The target was a DUF4468 domain-containing protein from Roseivirga.

Target sequence: MIMNRNILYVCCILLLSFSGVSKAQSSSYPQIQKLLNQTKGQRLIKDMFENESLVSQSITVNSFTIVKKDKDLGQLETRYYDVPWEDKFRVGCADVKHNKKLIECDFYFEKDFKYTLKWLNDNDEATEHKTSIISVYLIKKDKNRDEFFDQIRPFRSN

Starting minibinder sequence: MIEEGNKVKRKGGLKRRIIYAYYYDPNENFFIKIYIVITVIKEKGKIIIIISIRVQKFKYIED

Predicted starting complex, target first:
């Protein structure tokens, strides 16, 4: 029973995703983006040899883009394509060791998809890779985490 | 699964490589993320190699 409801939900999301050049029109899309925007500028790592911070995170119905700044190396953009948010996935979360204001949530999908890495101040082409795992960062507050998972439900098949 | 970070030379030959590895058991309610970070600093004829290994446990929050 639950599997049948999830399959139907995924089909409806897929149909909406293919209906044209529309942004994600689900009620959860702009609100998820607002949660992601709260992490702008947050530190990910600070120790003797590494200093990394979060520049931005953005999500669509089939993609995710994260930009991180390494103090020494510059800004690295990771862009994920054809992300199957509407398919089955598992998610696990942990505190960010170097910033207690953040949690990292890693999403595990059942299939691989492409991502690209590009150093934004270089003229070199982006490199292409494959993964089935995406790391997303959120401000660690019970309200924000609960809201995120409530809002992401249209993207997952549970 | 292993993801490799980019190597970029900055400010006198600093290079960094990041390797991720994940371990999970379908019978467990968690997974482990392993980070291996190699930083090479070449400055004034000296070479310093720093290898950092970080291990973090992630708790599943979905059935």
């Amino acid at each position: 029973m639950i599997m049948n409801r999830n399959i139907l939900y995924v089909c409806c999301i897929l149909l909406l995703s293919f209906s044209g050049v529309s942004k994600a029109q689900s009620s959860s899309y702009p609100q998820i983006q607002k949660l992601l925007n709260q992490t702008k500028g947050q530190r990910l790592i600070k120790d003797m040899f590494e200093n990394e911070s979060l520049v931005s995170q953005s999500i669509t119905v089939n993609s995710f883009t994260i930009v991180k700044k390494d103090k020494d190396l510059g800004q690295l953009e990771t862009r994920y394509y054809d992300v199957p948010w509407e398919d089955k996935f598992r998610v696990g979360c942990a505190d960010v060791k170097h910033n207690k204001k953040l949690i990292e949530c890693d999403f595990y999908f059942e299939k691989d998809f492409k991502y690209t890495l590009k150093w934004l101040n270089d003229n070199d082409e982006a490199t292409e890779h494959k993964t089935s795992i995406i790391s997303v960062y959120l401000i660690k507050k019970d309200k924000n985490r609960d809201e995120f998972f409530d809002q992401i439900r249209p993207f997952r098949s549970n | 699964m292993i993801e490799e970070g980019n190597k970029v030379k900055r400010k006198g030959g600093l290079k960094r490589r990041i390797i991720y590895a994940y371990y999970y058991d379908p019978n467990e309610n968690f997974f482990i993320k392993i980070y291996i970070v190699i930083t090479v600093i070449k400055e004034k004829g000296k070479i310093i190699i720093i290898i950092s290994i970080r291990v973090q446990k992630f708790k599943y929050i979905e059935d």

All structures and outcomes described here were computed, and none came from a binding measurement.

## Round 1: I50Y

The swap I50Y, in the binder's fourth strand, was predicted to be tolerated, with no clear gain or loss. Isoleucine lay against F49 in a target loop, and tyrosine did the same. Either side chain can cover an aromatic ring, and the added hydroxyl found no steady partner. The starting design remained the current lead.

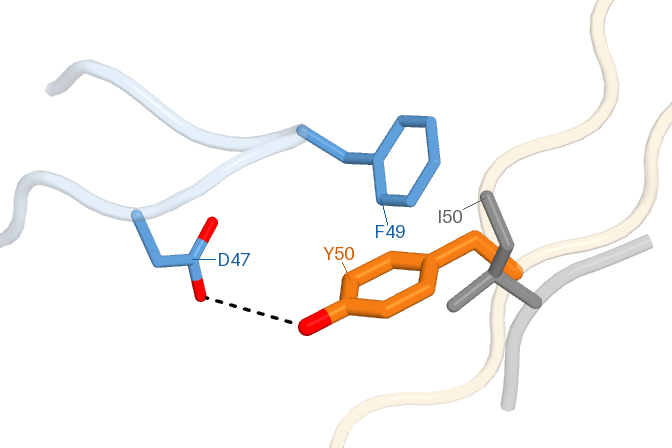
Binder swap I50Y, with the old side chain in gray, the new one in orange and target residues D47 and F49 in blue. Each close-up shows one of several predicted models, with close polar atoms joined by dashes; the discussion ignores those that don't recur across predictions.

## Round 2: Y60I

For Y60I, farther along the fourth strand, the predicted effect was strongly positive. Tyrosine had rested against target R90, whereas isoleucine reached both R90 and target Y108. A compact, branched side chain, well suited to a strand, may have fitted better against the arginine's hydrocarbon stem and the nearby ring.

Other contacts shifted too. Binder Y24 gained a hydrogen bond to target R90, binder F31 traded target G92 for R90, and binder E3 bonded to the backbone of target S132. Although binder K59 lost its backbone hydrogen bond with target C93, the Y60I design became the current lead.

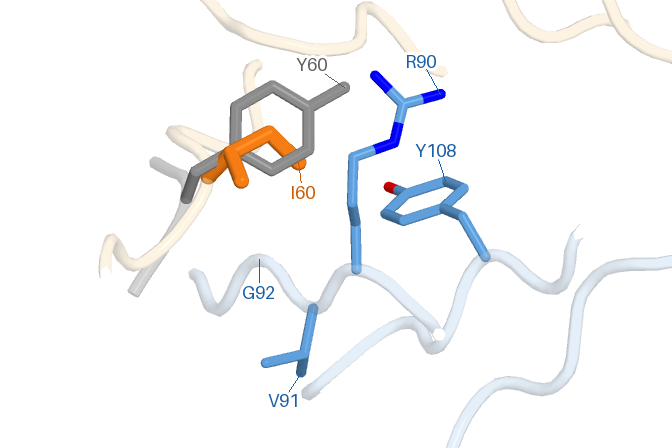
Binder swap Y60I beside target R90, V91, G92 and Y108.

## Round 3: N6I and F31Y

Together, N6I in the first strand and F31Y in the third were predicted to be damaging. Binder N6 had no lasting contact, and isoleucine only grazed target Y115 and L117. Binder F31 had touched target R90 and Y108, but tyrosine kept only Y108. New contacts from binder K7 to target L76 and from binder N29 to target R90 did not compensate. This round could not separate the swaps, and neither was kept.

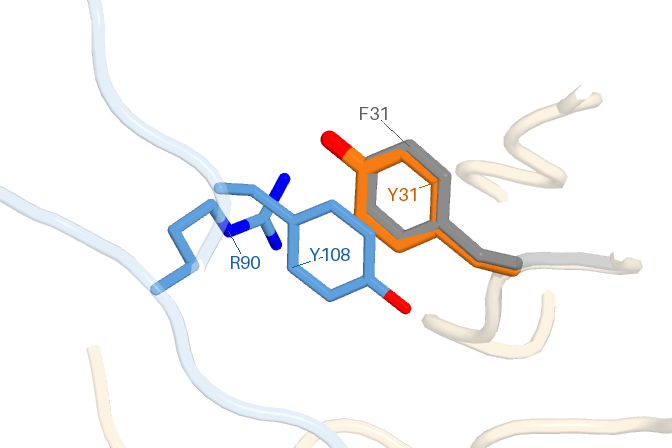
Binder swap F31Y with target R90 and Y108.

## Round 4: L14Y and I61A

Pairing L14Y in the second strand with I61A in the loop after the fourth had a strongly negative predicted effect. Binder L14 had leaned on target D72 and L73. Binder I61 had formed a backbone hydrogen bond with target V91 while nestling against target C93 and F149.

The variant could not be placed reliably on the target, so its contacts were unknown. Alanine may have removed useful hydrophobic bulk, or tyrosine may have crowded its site. Both swaps were discarded.

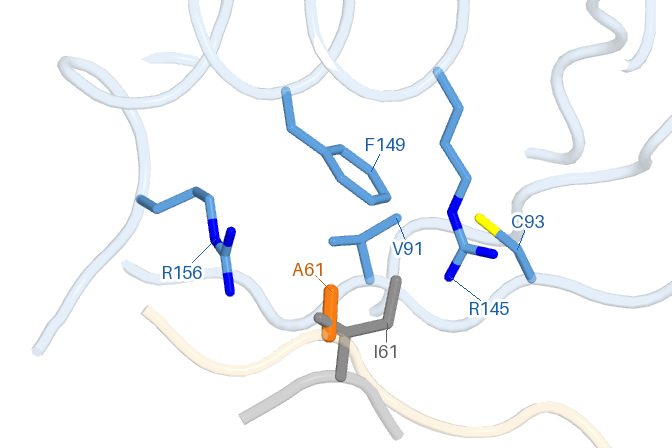
Binder swap I61A with target V91, C93, R145, F149 and R156.

## Round 5: F31Y

On its own, F31Y was predicted to be damaging. As in round 3, the third-strand ring stayed against target Y108 and lost target R90. Tyrosine differs from phenylalanine only by a hydroxyl, which needs both room and a hydrogen-bonding partner, and it may have been awkward to accommodate in this version of the binder. This swap alone could thus have accounted for round 3. The current lead was unchanged.

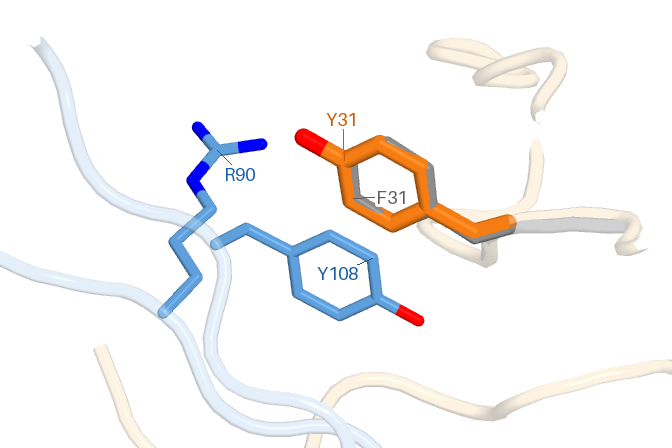
Binder swap F31Y next to target R90 and Y108.

## Round 6: K11N and R16N

K11N in the first strand and R16N in the second were jointly predicted to be highly damaging. Binder K11 had touched target L73, a contact that asparagine gave up. Binder R16 had formed salt bridges with target D70 and D72 and a hydrogen bond to the backbone of target F49. Its replacement merely brushed target F49, E50 and D70.

Short, neutral asparagine probably served this acidic patch poorly, though the cost could not be divided between the swaps. Binder K9 also lost its salt bridge with target D124. Neither swap went forward.

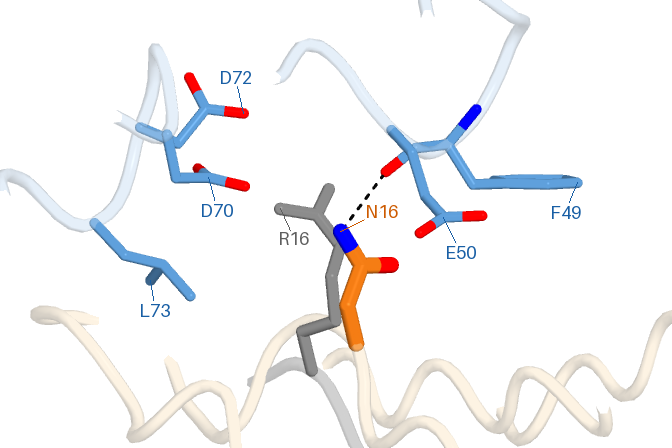
Binder swap R16N among target F49, E50, D70, D72 and L73.

## Round 7: E3R and F58Y

With E3R in the first strand and F58Y in the fourth, the predicted effect was sharply negative. Binder E3 had hydrogen-bonded to target T131 and the backbone of S132 and had lain against target I133. Arginine held none of these contacts. Tyrosine at binder position 58 preserved the ring's contacts with target G92, C93, A94, E104 and D106, and added a hydrogen bond to E104.

The visible losses pointed toward E3R, but a cost from confining the new hydroxyl could not be excluded. The pair was dropped.

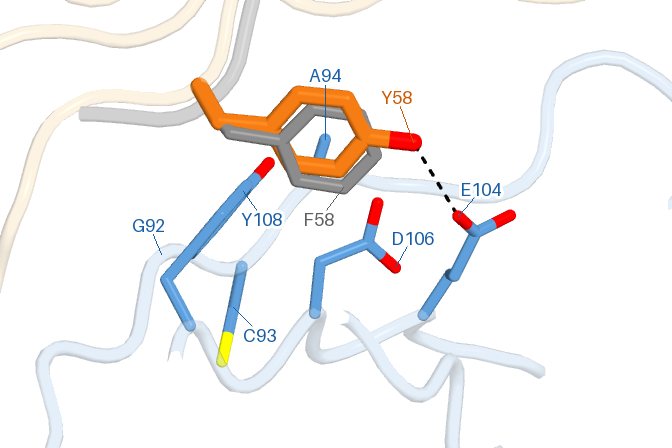
Binder swap F58Y with target G92, C93, A94, E104, D106 and Y108.

## Round 8: Y20I

Y20I, in the second strand, was predicted to be tolerated, leaving the design about level. Tyrosine had made a hydrogen bond to target Y115, while isoleucine had no persistent contact. Such a bond can be worth little when water can satisfy the same groups, which may have been the case here. The current lead retained Y20.

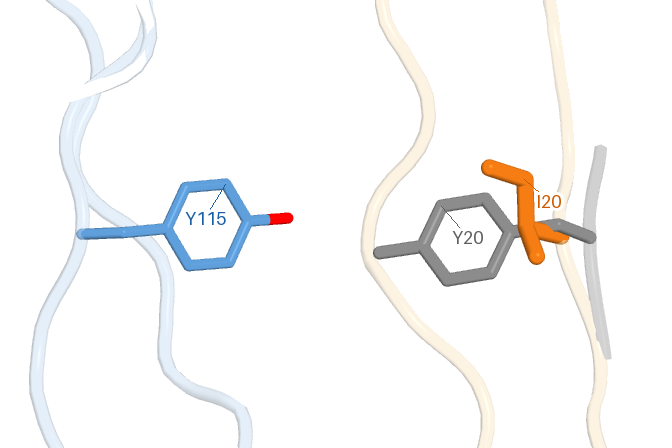
Binder swap Y20I near target Y115.

## Round 9: Y24A and R54H

Combining Y24A in the second strand with R54H in the fourth was predicted to be severely damaging. Binder Y24 had both touched and hydrogen-bonded to target R90, and alanine did neither. Binder R54 had formed a salt bridge with target E50, which the shorter, mostly neutral histidine scarcely reached.

Binder I60 also lost its hold on target R90 and Y108, so the disruption extended beyond the swapped residues. Either swap could have been responsible, and both were set aside.

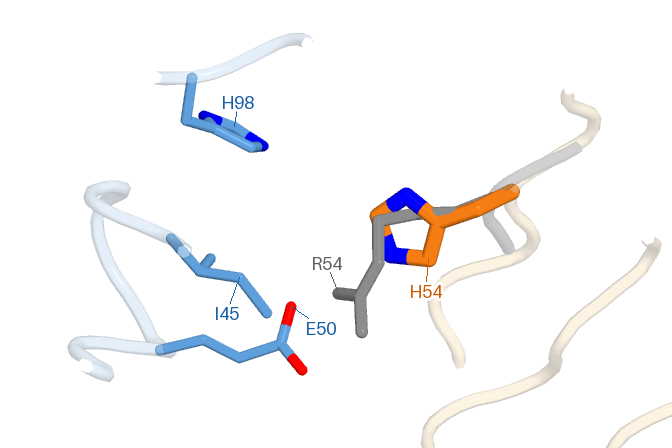
Binder swap R54H with target I45, E50 and H98.

## Round 10: F31Y and I50V

F31Y returned alongside the fourth-strand swap I50V, and the predicted effect was negative. Valine, like isoleucine, touched target F49. Binder Y31 lost target R90 but met target G92 and hydrogen-bonded to target D106 and Y108. Meanwhile, binder E3 lost contacts along target T131, S132 and I133.

New hydrogen bonds therefore did not guarantee a better design, perhaps because they came with a poorer fit elsewhere. The current lead stood.

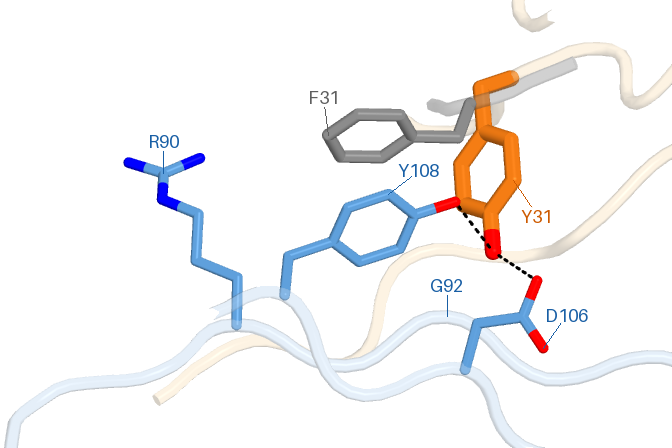
Binder swap F31Y with target R90, G92, D106 and Y108.

## Round 11: K11I

The first-strand swap K11I was predicted to be damaging. Both side chains rested on target L73, so the direct contact did not explain the result. Removing a positive charge near target D72 may have mattered, as may the new approach of binder K7 to the similarly charged target K68. Lysine stayed at binder position 11.

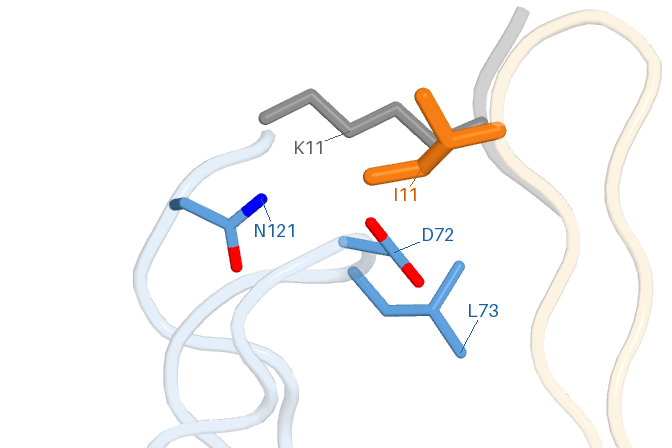
Binder swap K11I beside target D72, L73 and N121.

## Round 12: K7Y and L14I

K7Y in the first strand, together with L14I in the second, was predicted to be advantageous. Binder K7 had touched only target L117, whereas tyrosine spread across target L76, L117 and W119, a hydrophobic patch suited to an aromatic ring. At binder position 14, isoleucine kept target D72 but released target L73.

The broader tyrosine contact was the likelier source of the gain, although neither swap was tested alone. Both entered the current lead, joining Y60I.

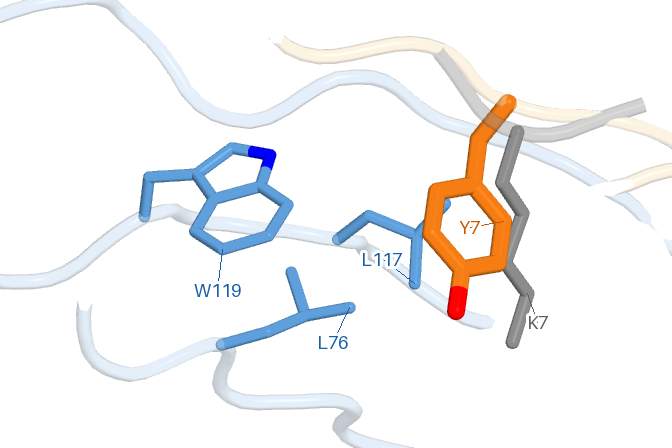
Binder swap K7Y with target L76, L117 and W119.

## Round 13: N6I and I50Y

When N6I and I50Y were combined, the predicted effect was negative. Binder position 6 had no stable target contact before or after, and position 50 stayed against target F49. Elsewhere, binder S52 gained a hydrogen bond to target E50, while binder Y7 lost target W119.

The neutral result for I50Y in round 1 cast some suspicion on N6I, but the surrounding design had since changed, and the contacts offered no firm explanation. Neither swap was retained.

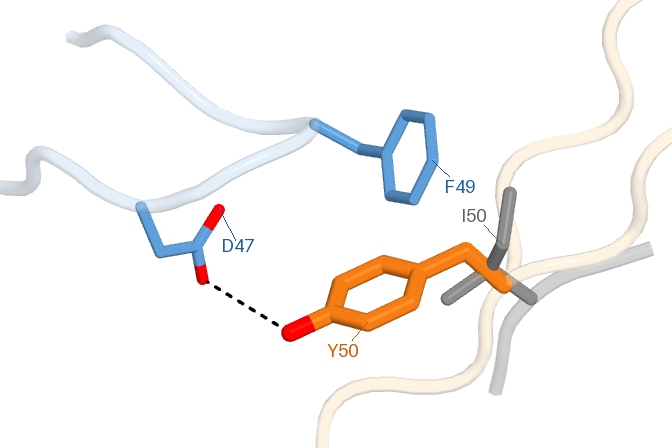
Binder swap I50Y near target D47 and F49.

## Round 14: N29D and F31Y

The third-strand pair N29D and F31Y had a positive predicted effect. Binder N29 had lacked a steady partner, but aspartate formed a salt bridge with target R90. Binder Y31 once more kept target Y108 and lost R90. Binder K59 regained its backbone bond with target C93, and binder Y22 parted from target Y108.

Aspartate may have made up for the tyrosine's lost contact by engaging target R90 through charge. However, N29D was never tried alone, and F31Y had not been tried since round 12 changed the binder, so the credit belonged to the pair. Both were carried into the current lead.

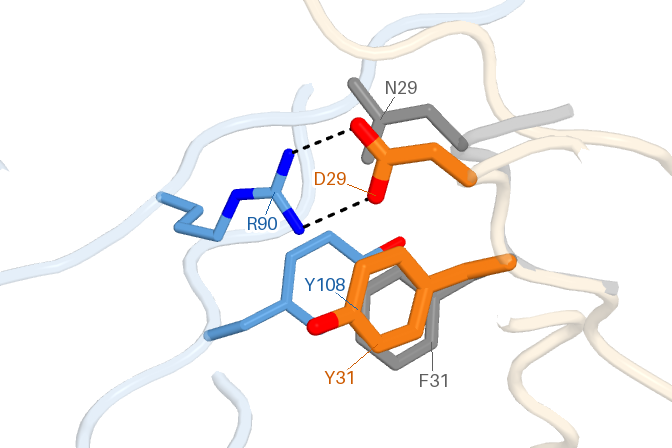
Binder swaps N29D and F31Y with target R90 and Y108.

## Round 15: K9R and K59P

K9R in the first strand and K59P in the fourth were predicted to be damaging as a pair. Arginine preserved the lysine's contacts with target L73 and W119 and its salt bridges with target D122 and D124, adding a hydrogen bond to the L73 backbone. Binder P59 still made a backbone bond with target C93.

These contacts did not explain the decline. Proline can accept a hydrogen bond through its carbonyl, but it cannot donate one and often strains a strand, which was one possible cause. The current lead kept both lysines.

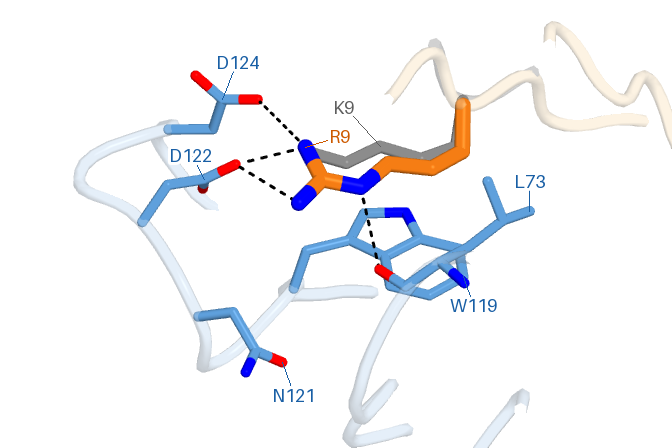
Binder swap K9R among target L73, W119, N121, D122 and D124.

## Round 16: I2K and R54Y

For I2K in the first strand with R54Y in the fourth, the predicted effect was negative. Binder position 2 stayed peripheral, skimming target I133 before and target F109 and S132 afterward. Binder R54 had touched target I45 and formed a salt bridge with target E50. Tyrosine instead hydrogen-bonded to target D47 and E50 and lay against target H98.

Neutral hydrogen bonds may have been a poor substitute for the charge pair, and binder K59 also lost its backbone bond with target C93. The swaps were not tested separately, and neither was kept.

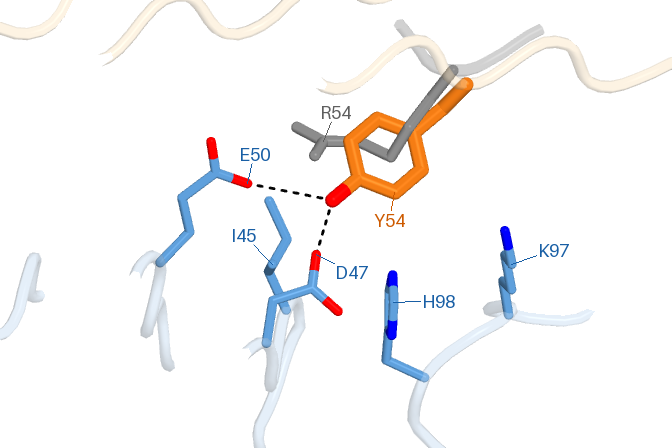
Binder swap R54Y with target I45, D47, E50, K97 and H98.

## The final design and what the target wants

The best design came from round 14 and carried K7Y, L14I, N29D, F31Y and Y60I. Relative to the start, their combined predicted effect was strongly positive, and the interface was modelled with confidence.

Final sequence: MIEEGNYVKRKGGIKRRIIYAYYYDPNEDFYIKIYIVITVIKEKGKIIIIISIRVQKFKIIED

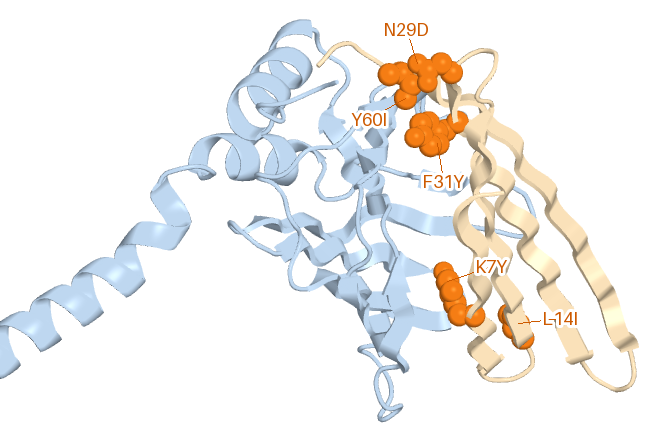
The whole final complex, with the target in pale blue, the binder in pale orange and the side chains that differ from the start as orange spheres.

The predictions favored a binder whose K59 and I61 made backbone bonds with target C93 and V91, with hydrophobic side chains at binder positions 58, 60 and 61. Isoleucine at 60, against target R90 and Y108, was the clearest single gain. With the caution due to paired swaps, they also favored an aromatic residue at binder position 7, over target L76 and L117, and an acid at binder position 29, facing target R90. Tyrosine at binder position 31 was favored only alongside that acid.

Around the target's acidic patches, the predictions favored keeping long, positive side chains: binder K9 by target D122 and D124, binder K11 and R16 around target D70 to L73, and binder R54 by target E50. The preferred designs also kept binder E3 bonded to target T131 and S132, while binder positions 20 and 50 each tolerated a substitution. The predictions argued against removing those positive charges and, on evidence from pairs only, against arginine at binder position 3, tyrosine at 14 or 58, alanine at 24 or 61, and proline at 59.